The surface this antibody covered, on a Roadblock/LAMTOR2 domain-containing protein from Actinomycetota, ran from a helical face across a short turn between two strands to a neighboring loop. It mixed small and hydrophobic side chains with charged glutamates and arginines.

Target sequence: MKQEVEAAFAEMLDISTDIDKAVLFGPAEVLASNMAEDARATAIAQAGELIRLGEARAAEMGAQPFSQLVVETPGGYVFLAREVISDGMAILATGKKGSRVGLVLYDLRTCMRDAREATNPKTPDDQETGEV

Starting antibody Fv: VH: QVQLVQSGAEVKKPGSSVKVSCKASGGTFSTSAFHWVRQAPGQGLEWMGIINPYFGSTYYNQRFKGRVTITADESTSTAYMELSSLRSEDTAVYYCARDLEGAEIGSGRLVWGQGTLVTVSS VL: DIVMTQTPLSLSVTPGQPASISCRSSQSVQLSDGKTLLHWYLQKPGQSPQLLIYEVSNRASGVPDRFSGSGSGTDFTLKISRVEAEDVGVYYCMQSYQAPYTFGQGTKLEIK

The predicted pose of the binder on its target:
Amino acid sequence: MKQEVEAAFAEMLDISTDIDKAVLFGPAEVLASNMAEDARATAIAQAGELIRLGEARAAEMGAQPFSQLVVETPGGYVFLAREVISDGMAILATGKKGSRVGLVLYDLRTCMRDAREATNPKTPDDQETGEV
Amino acid sequence: QVQLVQSGAEVKKPGSSVKVSCKASGGTFSTSAFHWVRQAPGQGLEWMGIINPYFGSTYYNQRFKGRVTITADESTSTAYMELSSLRSEDTAVYYCARDLEGAEIGSGRLVWGQGTLVTVSS
Amino acid sequence: DIVMTQTPLSLSVTPGQPASISCRSSQSVQLSDGKTLLHWYLQKPGQSPQLLIYEVSNRASGVPDRFSGSGSGTDFTLKISRVEAEDVGVYYCMQSYQAPYTFGQGTKLEIK
Repeated sequence: MKQEVEAAFAEMLDISTDIDKAVLFGPAEVLASNMAEDARATAIAQAGELIRLGEARAAEMGAQPFSQLVVETPGGYVFLAREVISDGMAILATGKKGSRVGLVLYDLRTCMRDAREATNPKTPDDQETGEV
Repeated sequence: QVQLVQSGAEVKKPGSSVKVSCKASGGTFSTSAFHWVRQAPGQGLEWMGIINPYFGSTYYNQRFKGRVTITADESTSTAYMELSSLRSEDTAVYYCARDLEGAEIGSGRLVWGQGTLVTVSS
Repeated sequence: DIVMTQTPLSLSVTPGQPASISCRSSQSVQLSDGKTLLHWYLQKPGQSPQLLIYEVSNRASGVPDRFSGSGSGTDFTLKISRVEAEDVGVYYCMQSYQAPYTFGQGTKLEIK
């Protein structure tokens, strides 16, 4: 189960060559990362601040829910994407200068989708649906 | 270091609900998750779930299957755990806990509240 | 869910003697970066649990060095080199590798 999540993350890093460092995390745990522990703890805290601010801005615009953002600098990119469900995962990633923004965001979402499928095989995880 | 103060003991009838509060002081409210853990009399510890106020995300132990709801109010630095459809087996001390300041989520390094006894009897 | 199995469930020790508590996990609790998310908590009588050892072998702040942790794979051990009266309580192993977090059944340590 967690090995399959780590495999999805590793596949993302292999395919998405613009990504430098990333951390995939859920509400209770780090799921996968290629960052050192102190760097990823900082990254997760920063992702939390960005999500809180993004939610506030989206609510003021009547455009909730917040799902992703991109920070572009002369030296590269910071990407943040999250699942907008109650037990949602998120990824914070850094991208190289010249990153293909749309492709990176697609790759982050593909990683989270694959990770969710690995943790929620075709058995019900709540009472009303009976699948996934 | 953060200190956690929980609401007082409660006596409930079967079929009702209980909502326990946990107020955090010190530390940074939005950088740490709140966990809830219970302990039936003379028994071990059972993790109930978590909320991360930054992410707005929760995870509930499936053992409680839709009966537990965990919420947080950033403006008052308070987390809440509500357990519905109470049974006599839910008689327990309910603890809130937080990740140690500076520890990443999932590190398992928790600071605990004093506990709240909930007694369910007819 | 990851099942944590402690042995023994009860332990009676003469002051000054060593004590040893085992914990076995039903699967690996090791992250890909090598960290093993296995922890030990002590609940003294009438108190909330408190962290003793995190990540197998690291003592929490203020924990005396007579407490040590070790282990690998799925087998872990907490040792107290010289038990003191203040060590009385229930010891729990816990994993935080995978939600839901799970605890061992507890080991009650008493003084003879």

The structures here were computed, and every verdict on binding came from a predicted score for the interface, with nothing measured. A script made each variant by editing the incumbent, the best design up to that point. Numbering is sequential along each chain rather than by an antibody scheme, and residues without a heavy-chain or light-chain label belong to the target.

The first variant made the edit heavy-chain S57F in CDR-H2, where the serine had rested against P27 in the target's turn. It was far inferior by the score. No reliable bound arrangement emerged, perhaps because a phenyl ring needed more room than this spot offered.

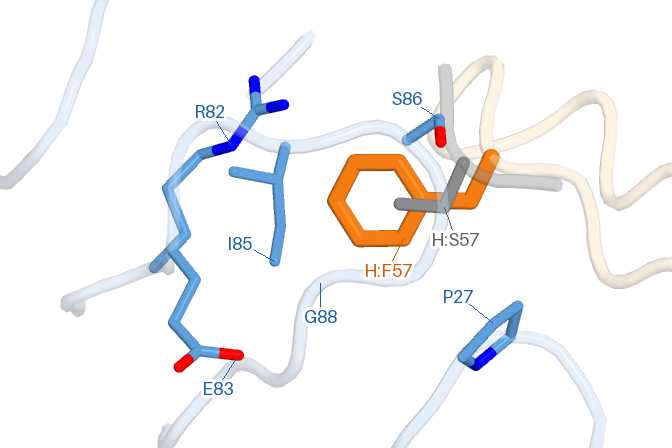
Heavy-chain S57F is shown near target P27, R82 and S86, with the old side chain gray, the new one orange and the target's residues blue. The close-ups each come from a single predicted structure, whose polar contacts are dashed; the text follows the consensus of the predictions, so the two can differ.

Heavy-chain S57L replaced the same serine beside P27 with leucine. The score put this variant far below the starting design, and its placement was again uncertain. Leucine is smaller than phenylalanine but much larger than serine, so bulk seemed a likelier problem than aromaticity.

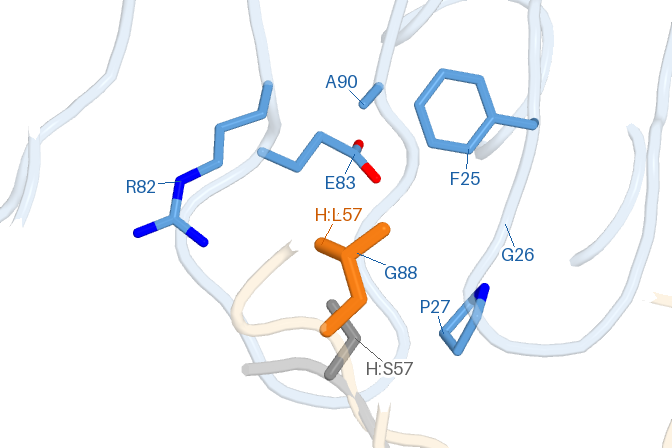
Heavy-chain S57L is shown with target F25, G26, P27 and R82.

Heavy-chain N52Y, F55N and E104L came together. The asparagine had grazed P27, the phenylalanine had nestled among F25, I44, G48 and I51, and the CDR-H3 glutamate had formed a salt bridge with R40. The result was far inferior by the score, with no dependable pose. Losing both a hydrophobic anchor and a charge pair was a plausible cause, though no single edit could be blamed.

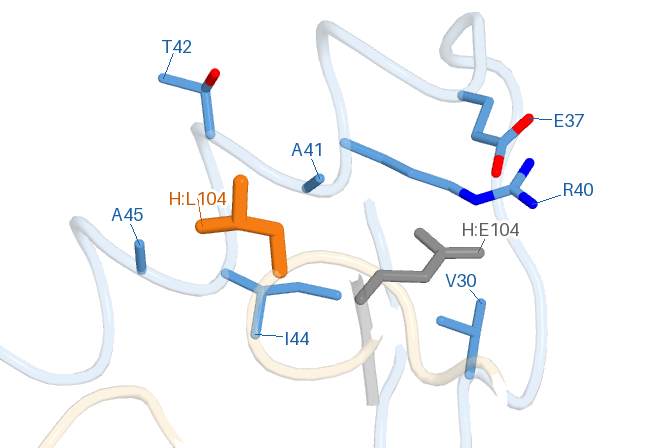
Heavy-chain E104L is overlaid on the incumbent's pose beside target E37, R40 and A41.

In CDR-H3, heavy-chain E104I and I105F replaced the glutamate paired with R40 and the isoleucine lying across P27, A28 and E29. By the score, the starting design remained far superior. The variant could not be placed with confidence, which might have reflected the missing charge, an ill-fitting ring at the turn, or both.

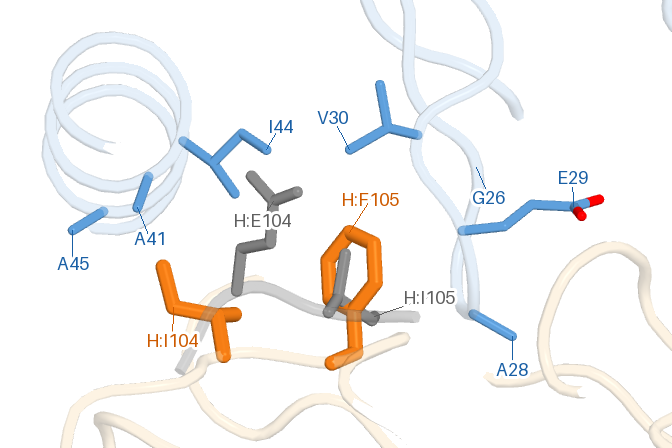
Heavy-chain I105F and E104I are shown with target A28, E29, A41 and I44.

Heavy-chain N52S and S57A trimmed two side chains at P27, which the asparagine had brushed and the serine had pressed against. This pair proved far inferior by the score and gave no trustworthy pose. Added bulk could not be the explanation, but the original polar groups may have helped shape CDR-H2.

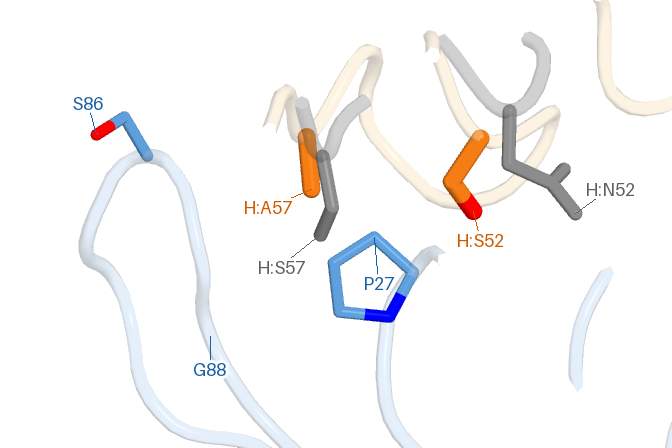
Heavy-chain S57A and N52S are overlaid on the incumbent's pose near target P27, S86 and G88.

Heavy-chain G56L put a side chain on a CDR-H2 position that had only skimmed S86. The variant was superior by the score and became the incumbent. The leucine reached I51 and E55 on the helical face, while heavy-chain I105 gained contact with I44. The added nonpolar packing probably outweighed the loss of backbone hydrogen bonds to R82 and A28.

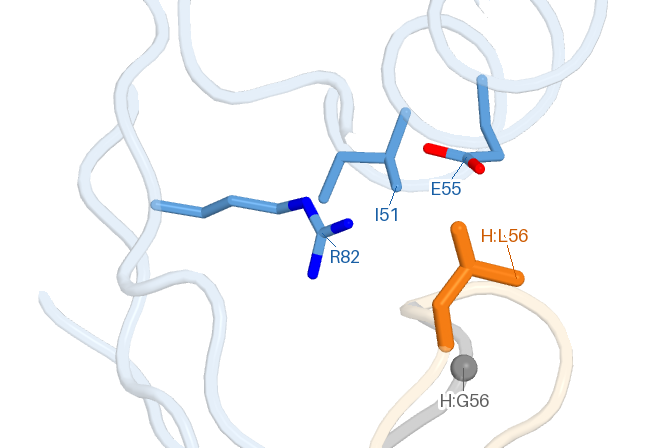
Heavy-chain G56L is shown with target I51, E55 and R82.

The next variant combined heavy-chain S57A, against P27, with light-chain Y97L, where the CDR-L3 tyrosine had lain along K2 and hydrogen-bonded to it through the backbone. The score was about level, so the incumbent stayed. Both replacements kept their packing partners, although the bond to K2 disappeared and contacts formed elsewhere with A28 and V30. In this background, a small side chain without a hydroxyl apparently sufficed beside P27.

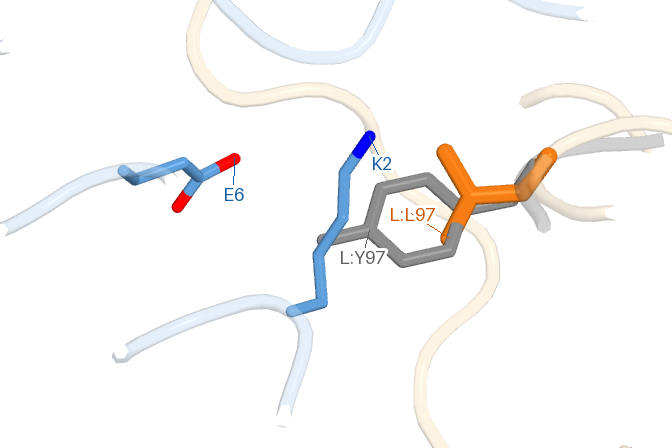
Light-chain Y97L is shown with target K2 and E6.

Light-chain Y101M changed a CDR-L3 tyrosine that had both leaned on A28 and hydrogen-bonded to its backbone. It came out inferior by the score. Methionine hardly reached A28 and had no hydroxyl to offer, and a regained bond from heavy-chain G106 to that residue seemingly did not compensate.

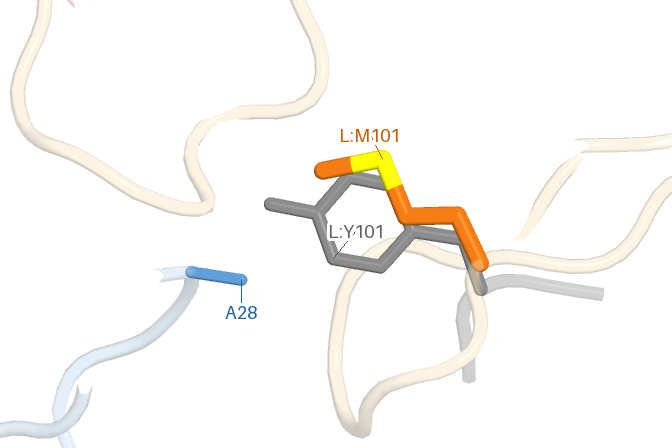
Light-chain Y101M is shown beside target A28.

Heavy-chain P53L and Y54F altered a proline in faint contact with R52 and a tyrosine lying over G48, E49 and R52. Superior by the score, this variant took over as incumbent. The leucine's backbone hydrogen-bonded to R52, as did that of heavy-chain S30, and the phenylalanine added A45 to the ring's contacts. Removing proline's constraint may have let the loop settle against the helix, but neither edit was tested alone.

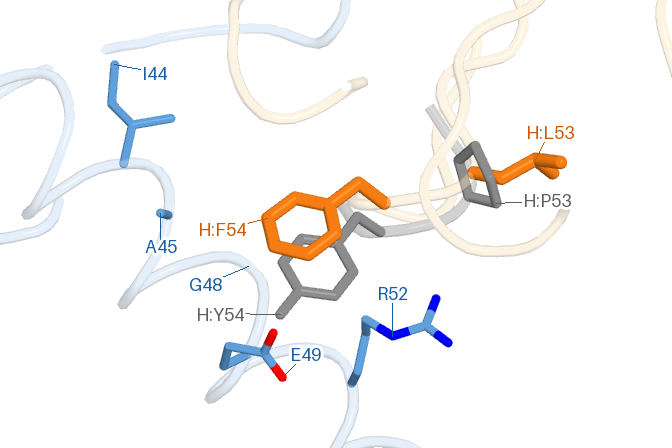
Heavy-chain Y54F and P53L are shown with target A45, G48, E49 and R52.

Heavy-chain F54Y returned the hydroxyl to the ring covering A45, G48, E49 and R52, while light-chain Y97W enlarged the ring at K2. The score was essentially unchanged, and neither edit was kept. The tyrosine bonded to the backbone of A45 but no longer packed against E49, and the tryptophan preserved the K2 contacts. Both sites appeared to accept more than one aromatic side chain.

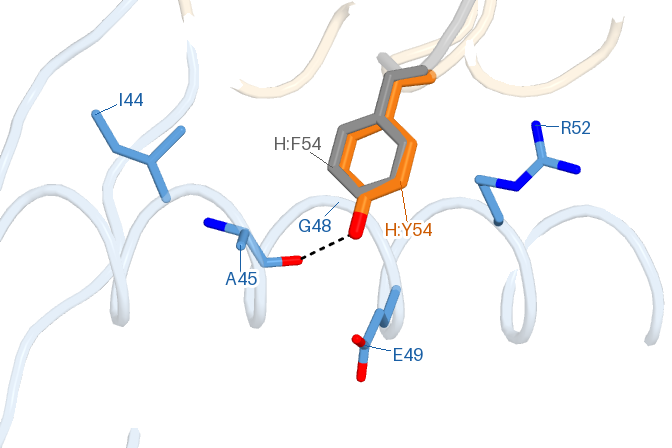
Heavy-chain F54Y is shown with target A45, G48, E49 and R52.

Heavy-chain N52F and G106L arrived with light-chain S32T. By then the asparagine was hydrogen-bonded to the backbone of P27, the glycine just reached A28, and the serine bonded to the backbone of S33. The combination was far inferior by the score. With no convincing pose to inspect, crowding of the turn by two larger side chains was only a reasonable guess.

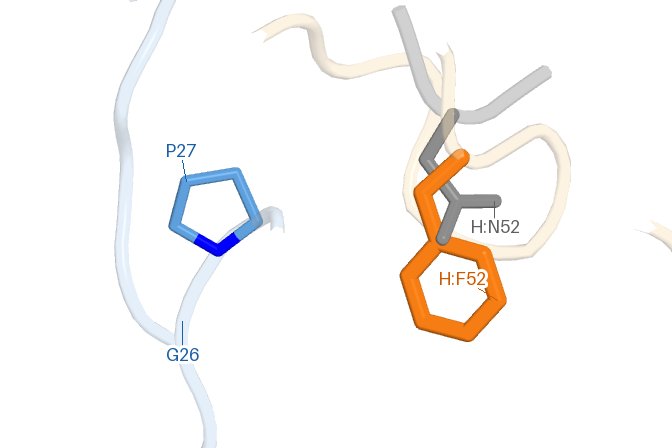
Heavy-chain N52F is shown beside target G26 and P27.

Another variant joined heavy-chain F55I and S57I to light-chain A99L. The phenylalanine had touched F25, I44 and G48, the serine had met P27, and the alanine's backbone had bonded to E29. By the score it fell far short of the incumbent, and its position on the target was unresolved. Extra bulk beside P27 was again a suspect, although losing the ring or enlarging the alanine could also have mattered.

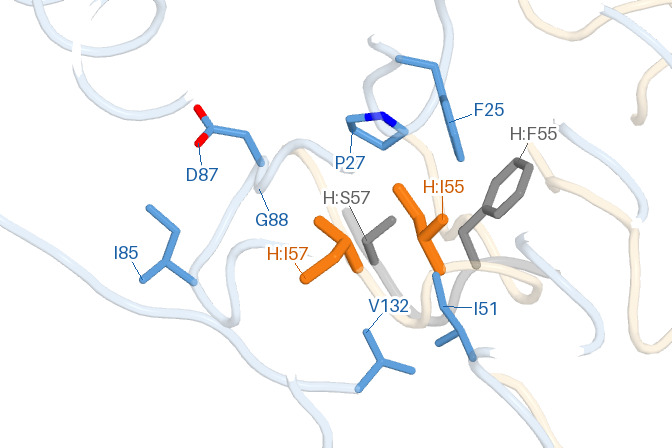
Heavy-chain F55I and S57I are shown with target F25, P27 and I51.

Heavy-chain I105T replaced an isoleucine that now spanned F25, A28, E29, V30 and I44, and light-chain S32Y replaced the serine bonded to the backbone of S33. The variant was far inferior by the score. Threonine retained only A28, whereas the tyrosine spread over E6 and V30 through S33 and hydrogen-bonded to R40. CDR-H2 also lost packing against G48 and R52. The new contacts at the edge probably could not repay the loss of central hydrophobic packing.

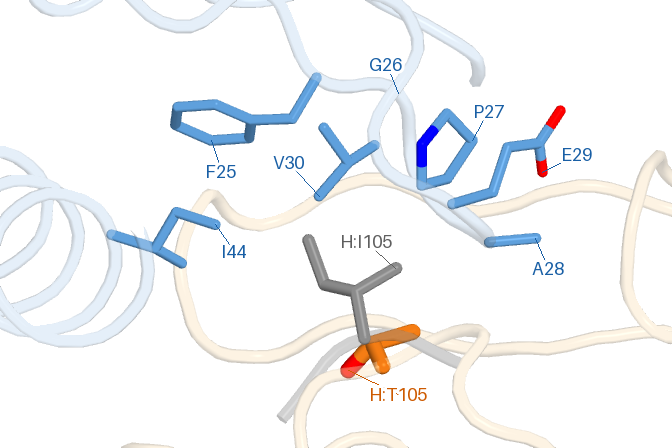
Heavy-chain I105T is shown with target F25, A28, E29, V30 and I44.

Heavy-chain F55Y and light-chain A99Y introduced tyrosines in place of the phenylalanine against F25, I44 and G48 and the alanine whose backbone bonded to E29. The incumbent was far superior by the score. No credible pose was found for the variant, possibly because a hydroxyl entered a nonpolar patch or a large ring lacked room near E29.

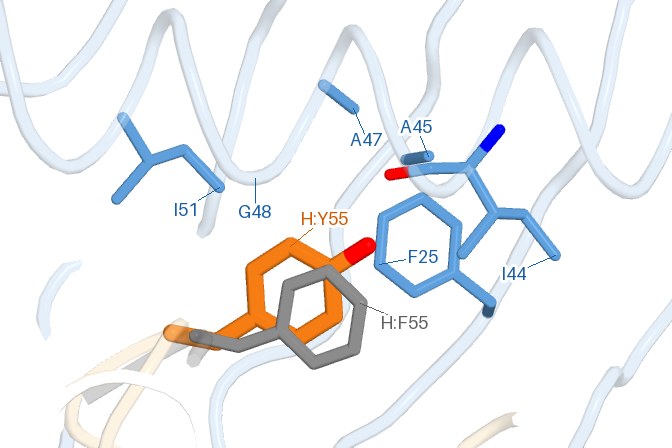
Heavy-chain F55Y is overlaid on the incumbent's pose among target F25, I44, G48 and I51.

Heavy-chain F34I was combined with light-chain E55D and Q98S. The first two positions had made no consistent contact with the target, and the glutamine had only brushed K2 and E29. This variant was superior by the score, and all three edits were carried forward. The new residues still had little or no contact, but heavy-chain F55 and L56 regained I51, and heavy-chain I50 regained P27. An indirect adjustment of the loops was possible, though the edited residues' own contacts did not explain the gain.

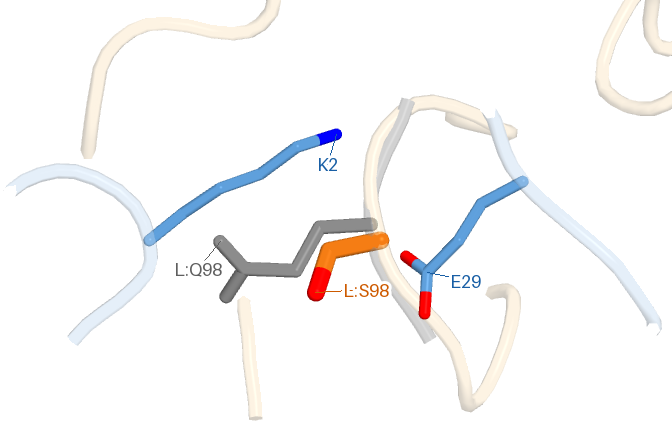
Light-chain Q98S is shown with target K2 and E29.

Heavy-chain F54S, F55Y and T58N changed, respectively, the ring over A45, G48, E49 and R52, the ring among F25, I44, G48 and I51, and a threonine bonded backbone to backbone with S86. The score ranked the variant inferior, and the incumbent stood. The serine made only glancing contacts, the tyrosine traded I51 for P27 and lost a backbone bond to R82, and the asparagine kept the S86 bond. Reduced coverage of the helix was the likely cost, with either ring edit a possible contributor.

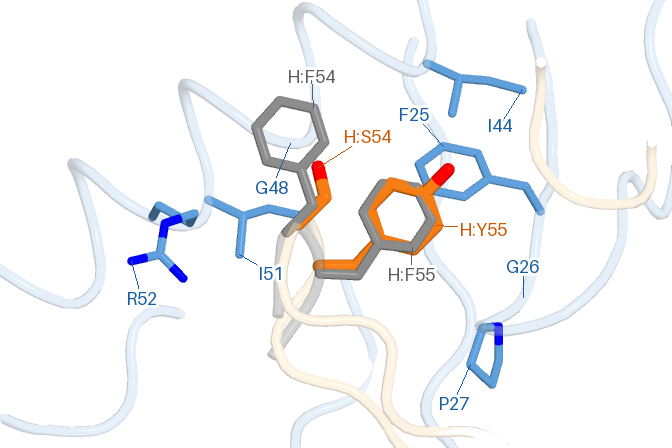
Heavy-chain F55Y and F54S are shown with target F25, P27, I44, G48, I51 and R52.

The best design overall therefore carried heavy-chain F34I, P53L, Y54F and G56L with light-chain E55D and Q98S. It was far superior to the start by the score, and its interface was predicted with confidence.

Final sequence: VH: QVQLVQSGAEVKKPGSSVKVSCKASGGTFSTSAIHWVRQAPGQGLEWMGIINLFFLSTYYNQRFKGRVTITADESTSTAYMELSSLRSEDTAVYYCARDLEGAEIGSGRLVWGQGTLVTVSS VL: DIVMTQTPLSLSVTPGQPASISCRSSQSVQLSDGKTLLHWYLQKPGQSPQLLIYDVSNRASGVPDRFSGSGSGTDFTLKISRVEAEDVGVYYCMQSYSAPYTFGQGTKLEIK

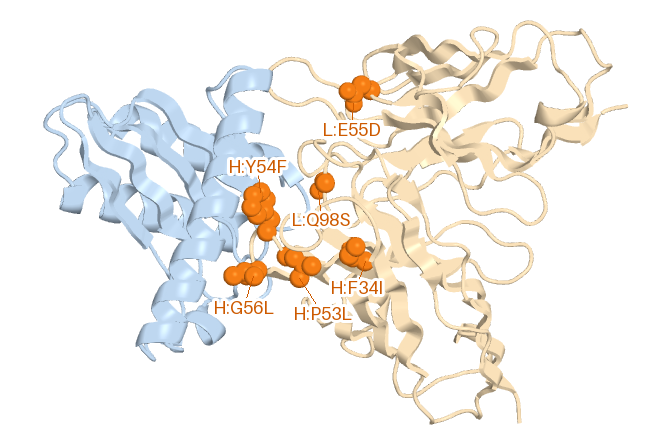
The whole final complex is shown with the target pale blue, the binder pale orange and the side chains that differ from the start as orange spheres.

On the helical face, the predictions favored hydrophobic coverage from CDR-H2: phenylalanine or tyrosine at heavy-chain 54, phenylalanine at heavy-chain 55 against F25, I44, G48 and I51, and leucine at heavy-chain 56 reaching I51 and E55. That leucine was the only improvement traced to a single edit. Leucine at heavy-chain 53 accompanied a backbone bond to R52.

Around the turn, they favored isoleucine at heavy-chain 105, a small residue at heavy-chain 57, and side chains able to hydrogen-bond to the target's backbone, namely tyrosine at light-chain 101 and, less certainly, asparagine at heavy-chain 52. The best model also paired heavy-chain E104 and light-chain D33 with R40, and light-chain K35 with E37, though these charges were never tested individually. Light-chain 97 tolerated several large side chains against K2.

The clearest things to avoid were bulk at heavy-chain 57 and loss of the tyrosine at light-chain 101. On the weaker evidence of combined edits, the predictions also disfavored large residues at light-chain 99, nonpolar replacements at heavy-chain 104, and smaller polar side chains at heavy-chain 54, 55 and 105.